# Designing a three-helix minibinder for a Bacteroidales DUF4265 protein

The target, a DUF4265 domain-containing protein from Bacteroidales: MKKGKHIKVLFHLEQDEDGYPPFSIEGLWCKKKGNDTYIVDNVPFYTYGISLGDEIRITKENGEYHFQSIVQPSGNSTLRVHFNDERMQIVRTKLLDMGCEVEISNLPSFISINVPPKVSLNGVEEFLTNMEKEYEGLGYEHGVIRH

The starting design, a 74-residue minibinder: DELERALLERFARRADAAFRSSSGDGDSDEAYEAAKSGRRASAFGNFSPGEQKILLRVLFKMWLRRRRRRRRRR

Here is the predicted structure of the unmutated complex.
Amino acid sequence: MKKGKHIKVLFHLEQDEDGYPPFSIEGLWCKKKGNDTYIVDNVPFYTYGISLGDEIRITKENGEYHFQSIVQPSGNSTLRVHFNDERMQIVRTKLLDMGCEVEISNLPSFISINVPPKVSLNGVEEFLTNMEKEYEGLGYEHGVIRH
Amino acid sequence: DELERALLERFARRADAAFRSSSGDGDSDEAYEAAKSGRRASAFGNFSPGEQKILLRVLFKMWLRRRRRRRRRR
């Protein structure tokens, strides 16, 4: 039998009092590691407290895979940037040059960023803070800080 | 307004379905590769350009309010 196939694991999202996000789950790609453990192989866009490379345990419910718990956190941090599309290329290019990984969400104006442990989180945050000051249509947030 | 609410509801249903979907062996690998390559899935495939513009503006405003609340809680 072939192995190494990815599965999509569902992470439950808490909606705030304004209804954001307007959906209740986020599906993230994960790669099998053990019998019931997986490695997160997607940079989370909406889920908090999870980063790329985390080893997690899942449950099966009604033919779906659901996040249960973190077995081993990675050293990666997760950030997200929301902005107009014309700024995405500049921001993405700079983040890649700094050693980050960048993924585009189900929205063209919303990206997730993986900050590996060897990349300066302070440096990334200085850049993003400066972009926020320069452009009103741009903002960033933390998904999880492991640095 | 009513238009913004209706658009959000349509978007929410499509996003939920897309997040829940898992494809067969070939489709699953293809979807994974597209996600990892940075190619955007057309979440707006059935929305007009005008509808897409409204959705992005509404979602950004909602996200910004959530972020402001999270920052105050710290």
């Amino acid at each position: 039998m072939k192995k190494g196939k990815h599965i999509k694991v569902l992470f439950h999202l808490e909606q705030d009092e304004d209804g954001y996000p307007p959906f209740s789950i986020e599906g993230l790609w994960c790669k099998k590691k053990g019998n019931d453990t997986y490695i997160v192989d997607n940079v989370p866009f909406y889920t908090y407290g999870i980063s790329l490379g985390d080893e997690i345990r899942i449950t099966k419910e009604n033919g779906e895979y659901h996040f249960q718990s973190i077995v081993q956190p990675s050293g990666n941090s997760t950030l997200r940037v929301h902005f107009n599309d014309e700024r995405m290329q500049i921001v993405r290019t700079k983040l890649l040059d700094m050693g980050c990984e960048v993924e585009i969400s189900n929205l063209p104006s919303f990206i997730s960023i993986n900050v590996p442990p060897k990349v300066s989180l302070n440096g990334v945050e200085e850049f993003l803070t400066n972009m926020e000051k320069e452009y009103e249509g741009l903002g960033y947030e933390h998904g999880v800080i492991r640095h | 307004d009513e238009l913004e609410r209706a658009l959000l509801e349509r978007f929410a249903r499509r996003a939920d379905a897309a997040f829940r979907s898992s494809s067969g062996d070939g489709d699953s690998d293809e979807a994974y590769e597209a996600a990892k390559s940075g190619r955007r899935a057309s979440a707006f495939g059935n929305f007009s350009p005008g509808e897409q513009k409204i959705l992005l503006r509404v979602l950004f405003k909602m996200w910004l309010r959530r972020r402001r609340r999270r920052r105050r809680r710290r």

The binder's first helix lies along the target's Pro22, Phe23 and Ile25, and its second sits by the target's His6 and Trp29. The third runs from the target's Leu107 past His82 and Tyr20 to an acidic loop, Asp16 to Asp18. Every structure and every shift in binding described here comes from computation, not experiment.

Each design makes several swaps in the parent sequence, meaning the best design so far, and is compared with it. Because the swaps travel together, any explanation is an inference.

## Contacts along the three helices

The first design combines F60N and R69E in helix 3, and predicted affinity decreases. The binder's Phe60 rests against the target's His82 and Gly137, whereas Asn hydrogen-bonds to His82 but leaves Gly137. The binder's Arg69 forms salt bridges with the target's acidic loop, and Glu holds nothing there, as expected of a negative charge facing its own kind.

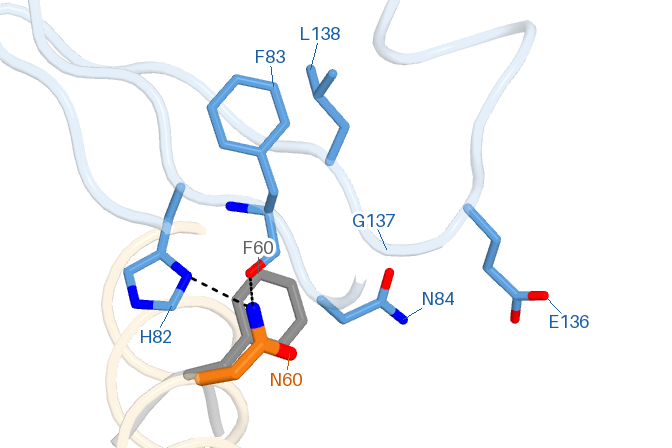
F60N near the target's His82 and Gly137, with the old side chain gray, the new one orange and target residues blue. Only one of the repeated predictions is pictured each time, with dashes for its possible hydrogen bonds; a bond that most other predictions lack is treated as absent in the text.

With R20N in helix 1 and Y32L in helix 2, predicted affinity is lower. Asn is short and neutral, and gives up the salt bridge from the binder's Arg20 to the target's Glu64. Leu still touches the target's His6, Trp29 and Asp41, but lacks the hydroxyl that lets Tyr hydrogen-bond to Asp41.

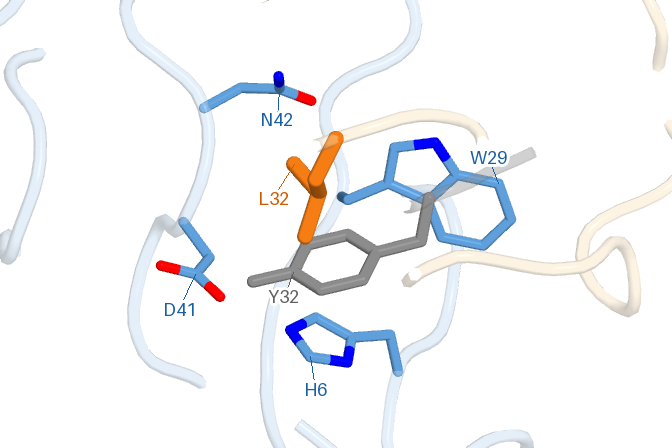
Y32L beside the target's His6, Trp29 and Asp41.

D16E in helix 1 and A35F in helix 2 give a design that scores above the parent sequence. The binder's Asp16 only grazes the target's Ser24 and Ile25, while Glu, one carbon longer, hydrogen-bonds to the first and leans on the second. Phe spreads across the target's Trp29, Asn42 and Glu103, where Ala hardly reaches Trp29. Both swaps seem to close gaps, and both carry forward into the new parent sequence.

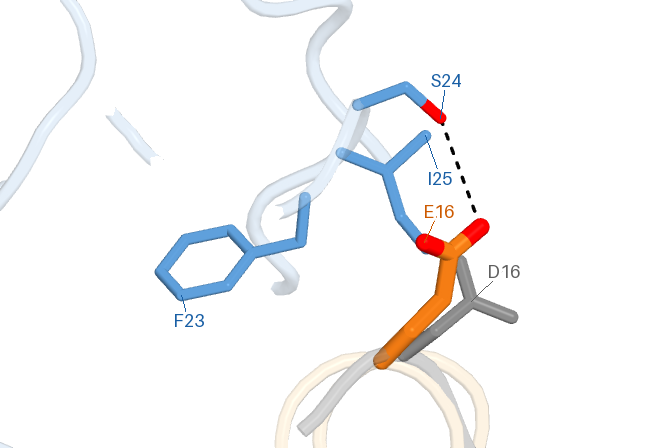
D16E beside the target's Phe23, Ser24 and Ile25.

Next come F19I, S21E, F35H and W63H, and predicted affinity falls sharply. Of the target surface under the binder's Phe19, which includes Phe23, Gly27 and Tyr46, Ile keeps only Ile25. The binder's Glu21 loses a backbone hydrogen bond to the target's Lys8, and its His35 retains just Trp29. In helix 3, His bonds to the target's His82 but cannot match the span of Trp, releasing Tyr20 and Tyr140. Shrinking three aromatic side chains at once probably leaves too much surface uncovered.

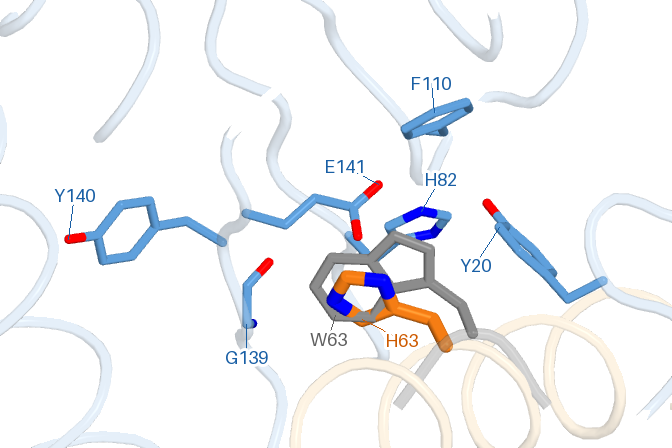
W63H among the target's Tyr20, His82, Gly139, Tyr140 and Glu141.

A design carrying F11P, A31D, W63Y and R65Y scores far below the parent sequence. Pro erases the contacts of the binder's Phe11 with the target's Pro22, Phe23 and Leu107, and may distort helix 1. Asp, like Ala before it, touches the target's Trp29. The binder's Tyr63 keeps much of the Trp footprint but loses the target's Tyr20 and the hydrogen bond to Glu141, while its Tyr65 meets the target's Asp18 without a salt bridge.

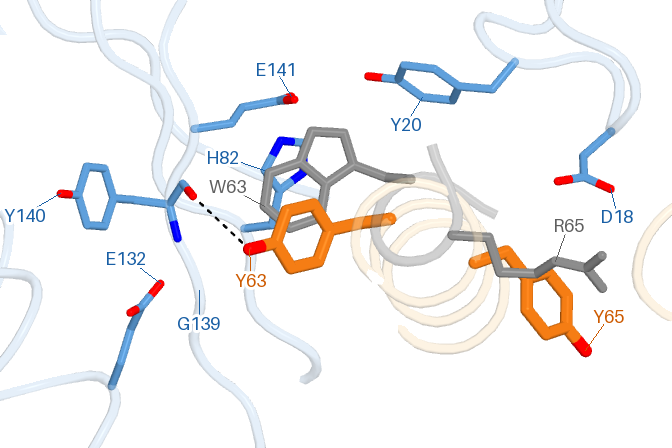
W63Y and R65Y near the target's Asp18, Tyr20, His82 and Glu141.

When F11Y, F19H, D29E and R66S are made together, predicted affinity increases. The binder's Tyr11 stays on the target's Pro22 and Leu107, though it leaves Phe23. Its His19 keeps most of the Phe contacts and adds a hydrogen bond to the backbone of the target's Gly27. At binder position 29, where Asp has no lasting partner, Glu reaches the backbone of the target's Lys5 and His6, as well as the His6 side chain. The binder's Ser66 trades contacts with the target's Glu14 and Tyr48 for a hydrogen bond to Asp16. The new polar contacts may explain the gain, and all four swaps join the parent sequence.

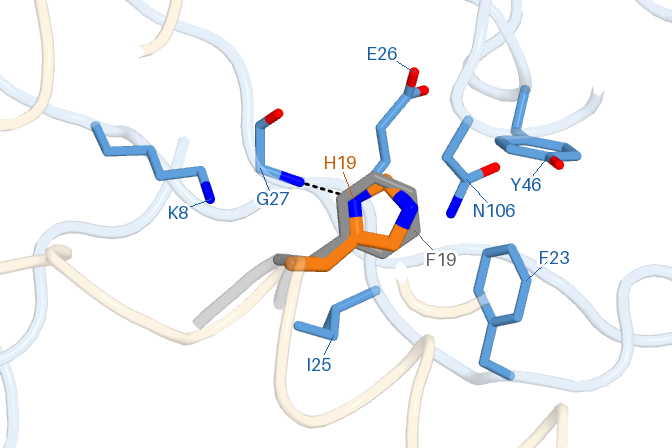
F19H beside the target's Lys8, Phe23, Ile25, Glu26 and Gly27.

## Helix 1 and the surface around the target's Ile25

Predicted affinity is lower with E16G, R20H, Y32R and R57F. Gly removes the hydrogen bonds from the binder's Glu16 to the target's Ser24, and is a poor helix former. The binder's His20 reaches the target's Glu64 with a hydrogen bond in place of a salt bridge. Its Arg32 keeps the target's His6 but loses Trp29 and Asp41. Binder position 57 only brushes the target's Asn84 either way.

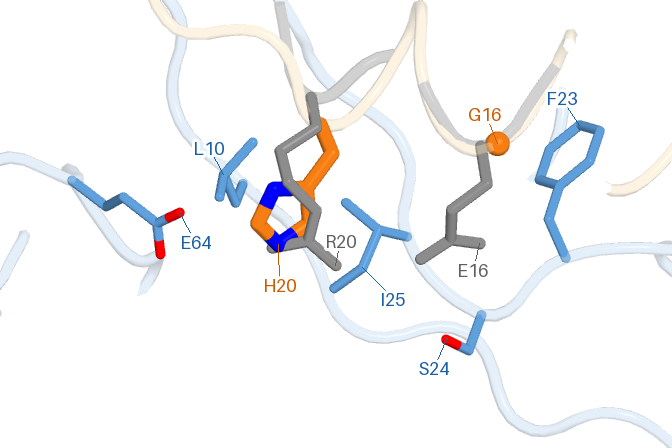
R20H and E16G near the target's Leu10, Ser24, Ile25 and Glu64.

E16A, R20V, K36G and F44Y bring a large decrease in predicted affinity. The binder's Ala16 and Val20 are too short and nonpolar to hold the target's Ser24 and Glu64, and both retreat from Ile25. Binder position 36 has no stable contact before or after, though Gly could loosen helix 2. In the following loop, Tyr sits on the target's Leu107 and Pro108 just as Phe does, so the contacts point mainly to helix 1.

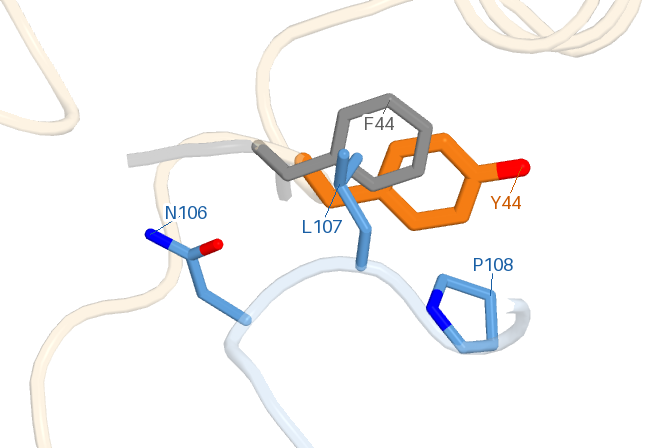
F44Y beside the target's Asn106, Leu107 and Pro108.

## Helix 3 and the target's acidic loop

The design with S23Y, F60K, M62R and R65H scores below the parent sequence. The binder's loop residue Ser23 hydrogen-bonds to the backbone of the target's Lys8 and Tyr65, and bulky Tyr loses that grip. The binder's Lys60 bonds to the target's Asn84 and Gly137 but abandons Phe83 and Leu138. Its Arg62 swaps contact with the target's Gly19 for a bond to the backbone of Asp18, while its His65 drops the salt bridge to that residue.

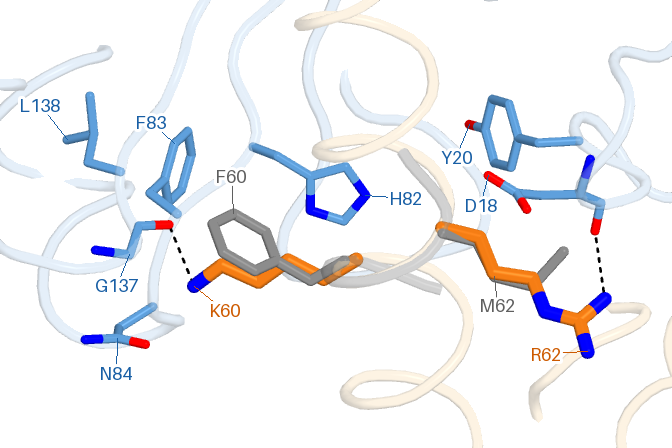
F60K and M62R near the target's Asp18, Tyr20, His82, Asn84 and Gly137.

M62K, W63L, R65K and S66E all fall in helix 3, and predicted affinity decreases. The binder's Lys62 bonds to the backbone of the target's Asp18, but its Lys65 fails to keep the salt bridge there despite being positive. Leu retains the target's Tyr20 and His82 while losing the strand from Gly139 to Glu141 that Trp covers. The binder's Glu66 bonds to the target's Tyr48 but sits close to Glu141, a likely repulsion.

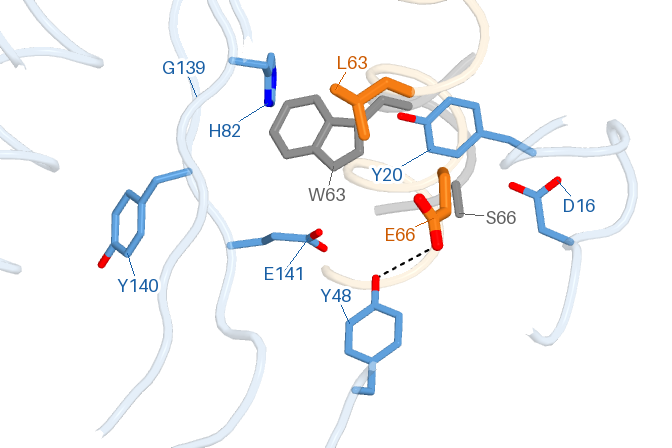
W63L and S66E among the target's Asp16, Tyr20, Tyr48, His82 and Glu141.

## Side chains around the edges of the site

For E16D, E29M, R57F and R71Y, predicted affinity is lower. Back at binder position 16, Asp falls short of the target's Ser24, suggesting that length matters as well as chemistry. Met cannot reproduce the hydrogen bonds from the binder's Glu29 to the target's Lys5 and His6. The binder's Phe57 remains peripheral, and the new contacts of its Tyr71 with the target's Glu141 and His142 apparently do not compensate.

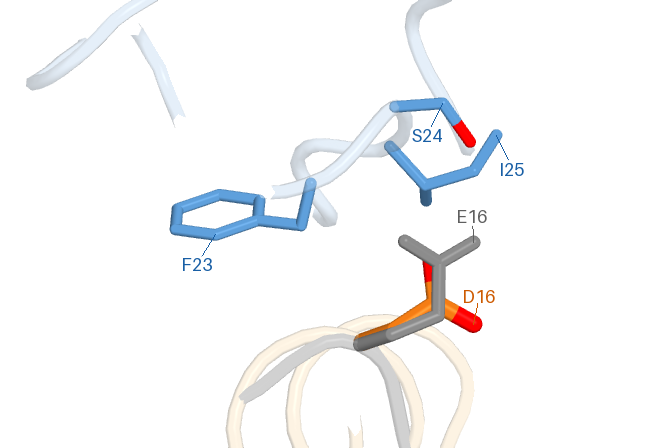
E16D beside the target's Phe23, Ser24 and Ile25.

Combining E16I, L59W, F60Y and W63T puts the design far below the parent sequence in predicted affinity. Ile preserves contact with the target's Phe23 and Ile25 but cannot bond to Ser24. The binder's Trp59 covers more than Leu, adding the target's Tyr20, Phe23 and Tyr46. However, the binder's Tyr60 loses the target's His82, Phe83 and Leu138, and its Thr63 leaves Gly139 to Glu141. Extra bulk at one position does not seem to offset losses at its neighbors.

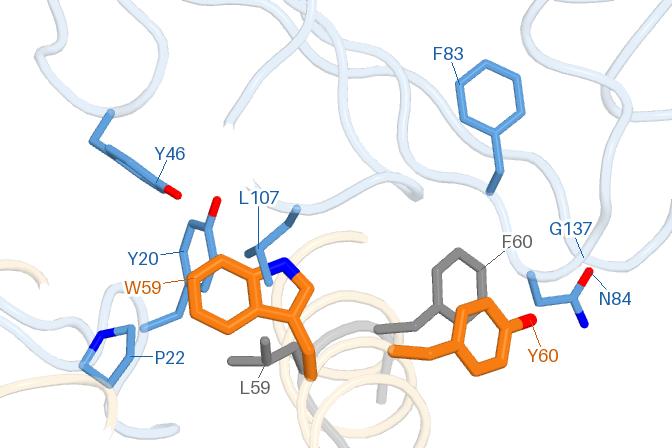
F60Y and L59W near the target's Tyr20, Pro22, Tyr46, Asn84 and Gly137.

Predicted affinity also decreases with E16H, S28T, F35K and F44Q. His touches the target's Phe23 and Ile25 without bonding to Ser24, and Thr loses the hold of the binder's Ser28 on the target's His6 and Trp29. The binder's Lys35 gains a backbone bond to the target's Ile104 but leaves Trp29, and its Gln44 lets go of Leu107 and Pro108. Flexible polar chains appear to be poor substitutes for rings on these greasy surfaces.

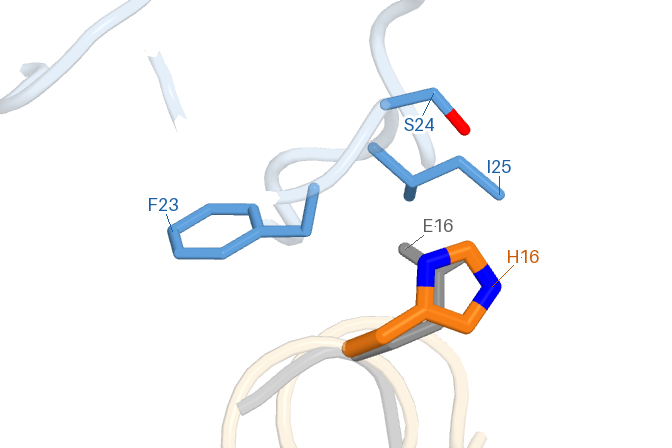
E16H beside the target's Phe23, Ser24 and Ile25.

Y11L, S21E, Y32R and R69F yield much lower predicted affinity. Leu keeps the target's Leu107 but loses Pro22, while the binder's Glu21 preserves the backbone bond to the target's Lys8. This time the binder's Arg32 forms salt bridges with the target's Asp41, Glu101 and Glu103, at the expense of His6 and Trp29. Its Phe69 has no charge to offer the target's Glu17 and Asp18. New salt bridges in one place evidently need not outweigh losses elsewhere.

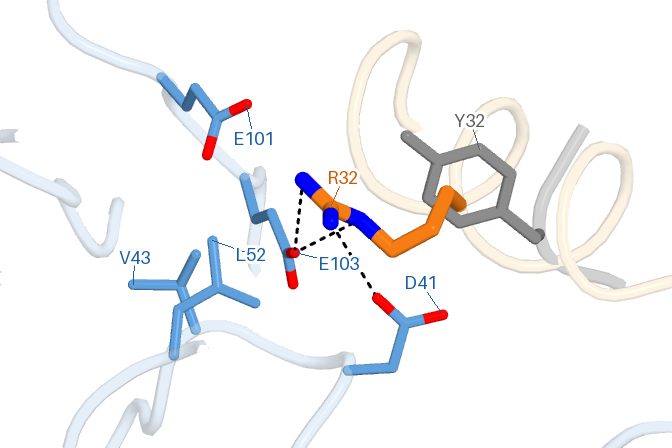
Y32R near the target's Asp41, Glu101 and Glu103, with the old binder laid onto the new pose.

With S28A, F35W, F60R and R70L, predicted affinity is about the same, and the parent sequence stays. The binder's Ala28 and Trp35 both remain on the target's Trp29. Ala loses a bond to the target's His6, while Trp adds Glu103. The binder's Arg60 keeps only the target's Asn84, and its Leu70 touches Tyr48 without bonding to it or to Glu141. The contacts do not explain why these losses cost so little.

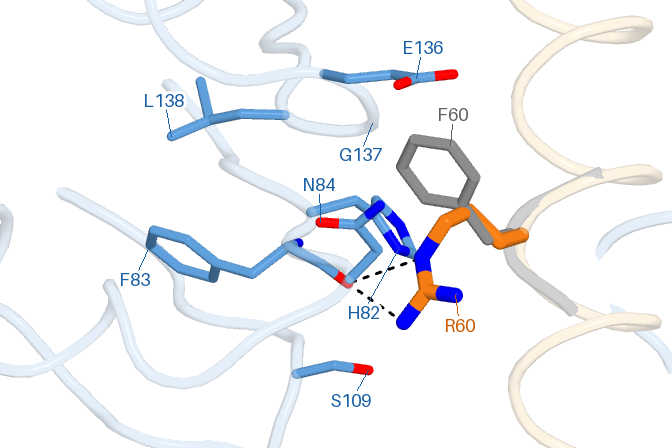
F60R near the target's His82, Phe83, Asn84, Gly137 and Leu138.

## Helix 1, its loop and the far end of helix 3

A design with Y11F, A18W, S23Y and S66R scores below the parent sequence. The binder's Phe11 regains the target's Phe23, and its Trp18 keeps the backbone bond that Ala makes to Lys8. Arg exchanges the bond to the target's Asp16 for bonds to Glu14, Tyr20 and Tyr48. The binder's Tyr23 finds the target's Trp29 but again forfeits the bonds to Lys8 and Tyr65, a plausible source of the decline.

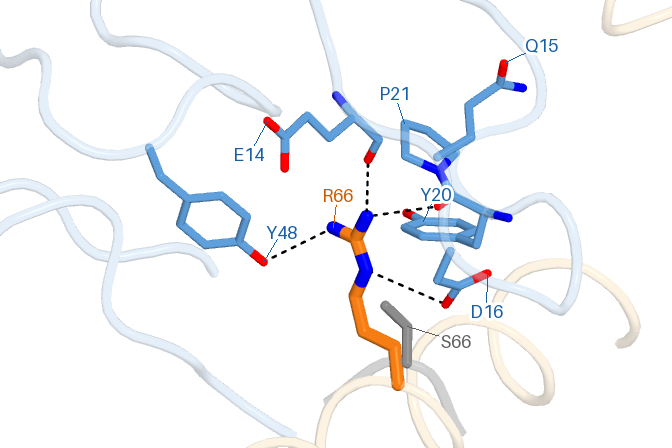
S66R among the target's Glu14, Asp16, Tyr20 and Tyr48.

A12G and A15M leave predicted affinity essentially unchanged, and neither is kept. Gly loosens contact with the target's Pro22, while Met stays on Phe23 and extends to Asn106. The effects may cancel, or both may be small.

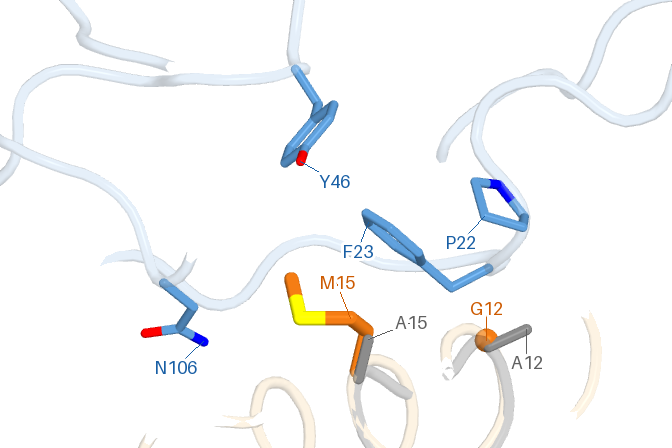
A15M and A12G near the target's Pro22, Phe23 and Asn106.

Predicted affinity is lower for R20F, S23T, R65M and R69I. Thr, small and hydroxyl-bearing like Ser, preserves the bonds to the backbone of the target's Lys8 and Tyr65. The other swaps each replace an Arg with a hydrophobic residue. The binder's Phe20 lies on the target's Leu10 and Ile25 but loses Glu64, and its Met65 and Ile69 merely skim the acidic loop. The missing salt bridges are the likeliest cause.

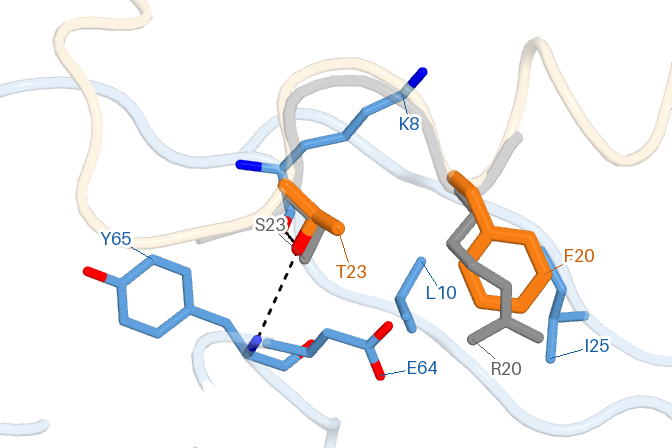
S23T and R20F near the target's Lys8, Leu10, Ile25, Glu64 and Tyr65.

## The interface as a whole

The best design carries F11Y, D16E, F19H, D29E, A35F and R66S. Its predicted affinity is higher than that of the start, and its interface is modelled with confidence.

Its sequence: DELERALLERYARRAEAAHRSSSGDGDSEEAYEAFKSGRRASAFGNFSPGEQKILLRVLFKMWLRSRRRRRRRR

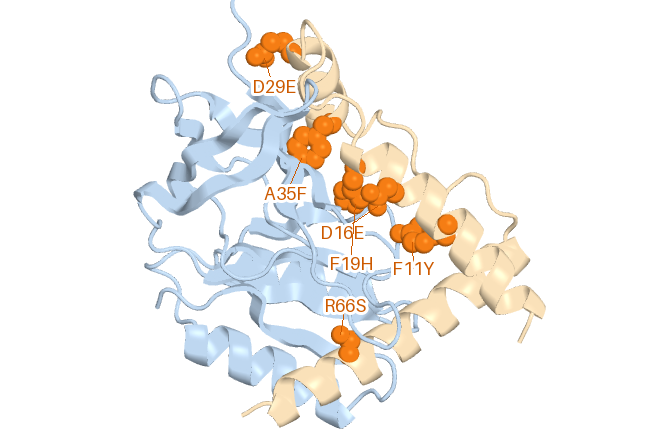
The final complex, with the target pale blue, the binder pale orange and side chains that differ from the start as orange spheres.

The predictions favor a binder that lays rings on this target's exposed hydrophobic surfaces. That means Trp63 across the target's Tyr20, His82 and Gly139 to Glu141, and an aromatic residue at binder position 11 over the target's Pro22. It also means Tyr32 and Phe or Trp at position 35 against the target's Trp29, and a ring at position 44 on the target's Leu107 and Pro108. The binder's Phe60 makes broad contact, yet one design tolerates Arg there.

Around these, the predictions favor polar side chains of the appropriate reach. The binder's Glu16 meets the target's Ser24, its His19 the backbone of Gly27, and its Glu29 the target's Lys5 and His6. A small hydroxyl suits binder position 23, and probably 66. Arg is preferred at position 20, facing the target's Glu64, and at 65 and 69, facing the acidic loop.

The changes to avoid, judging from these combined swaps, are shrinking the binder's Trp63, shortening its Glu16 or removing that carboxylate, crowding position 23, putting Pro in helix 1, and placing neutral or negative residues where Arg meets the target's acidic side chains at positions 20, 65 and 69.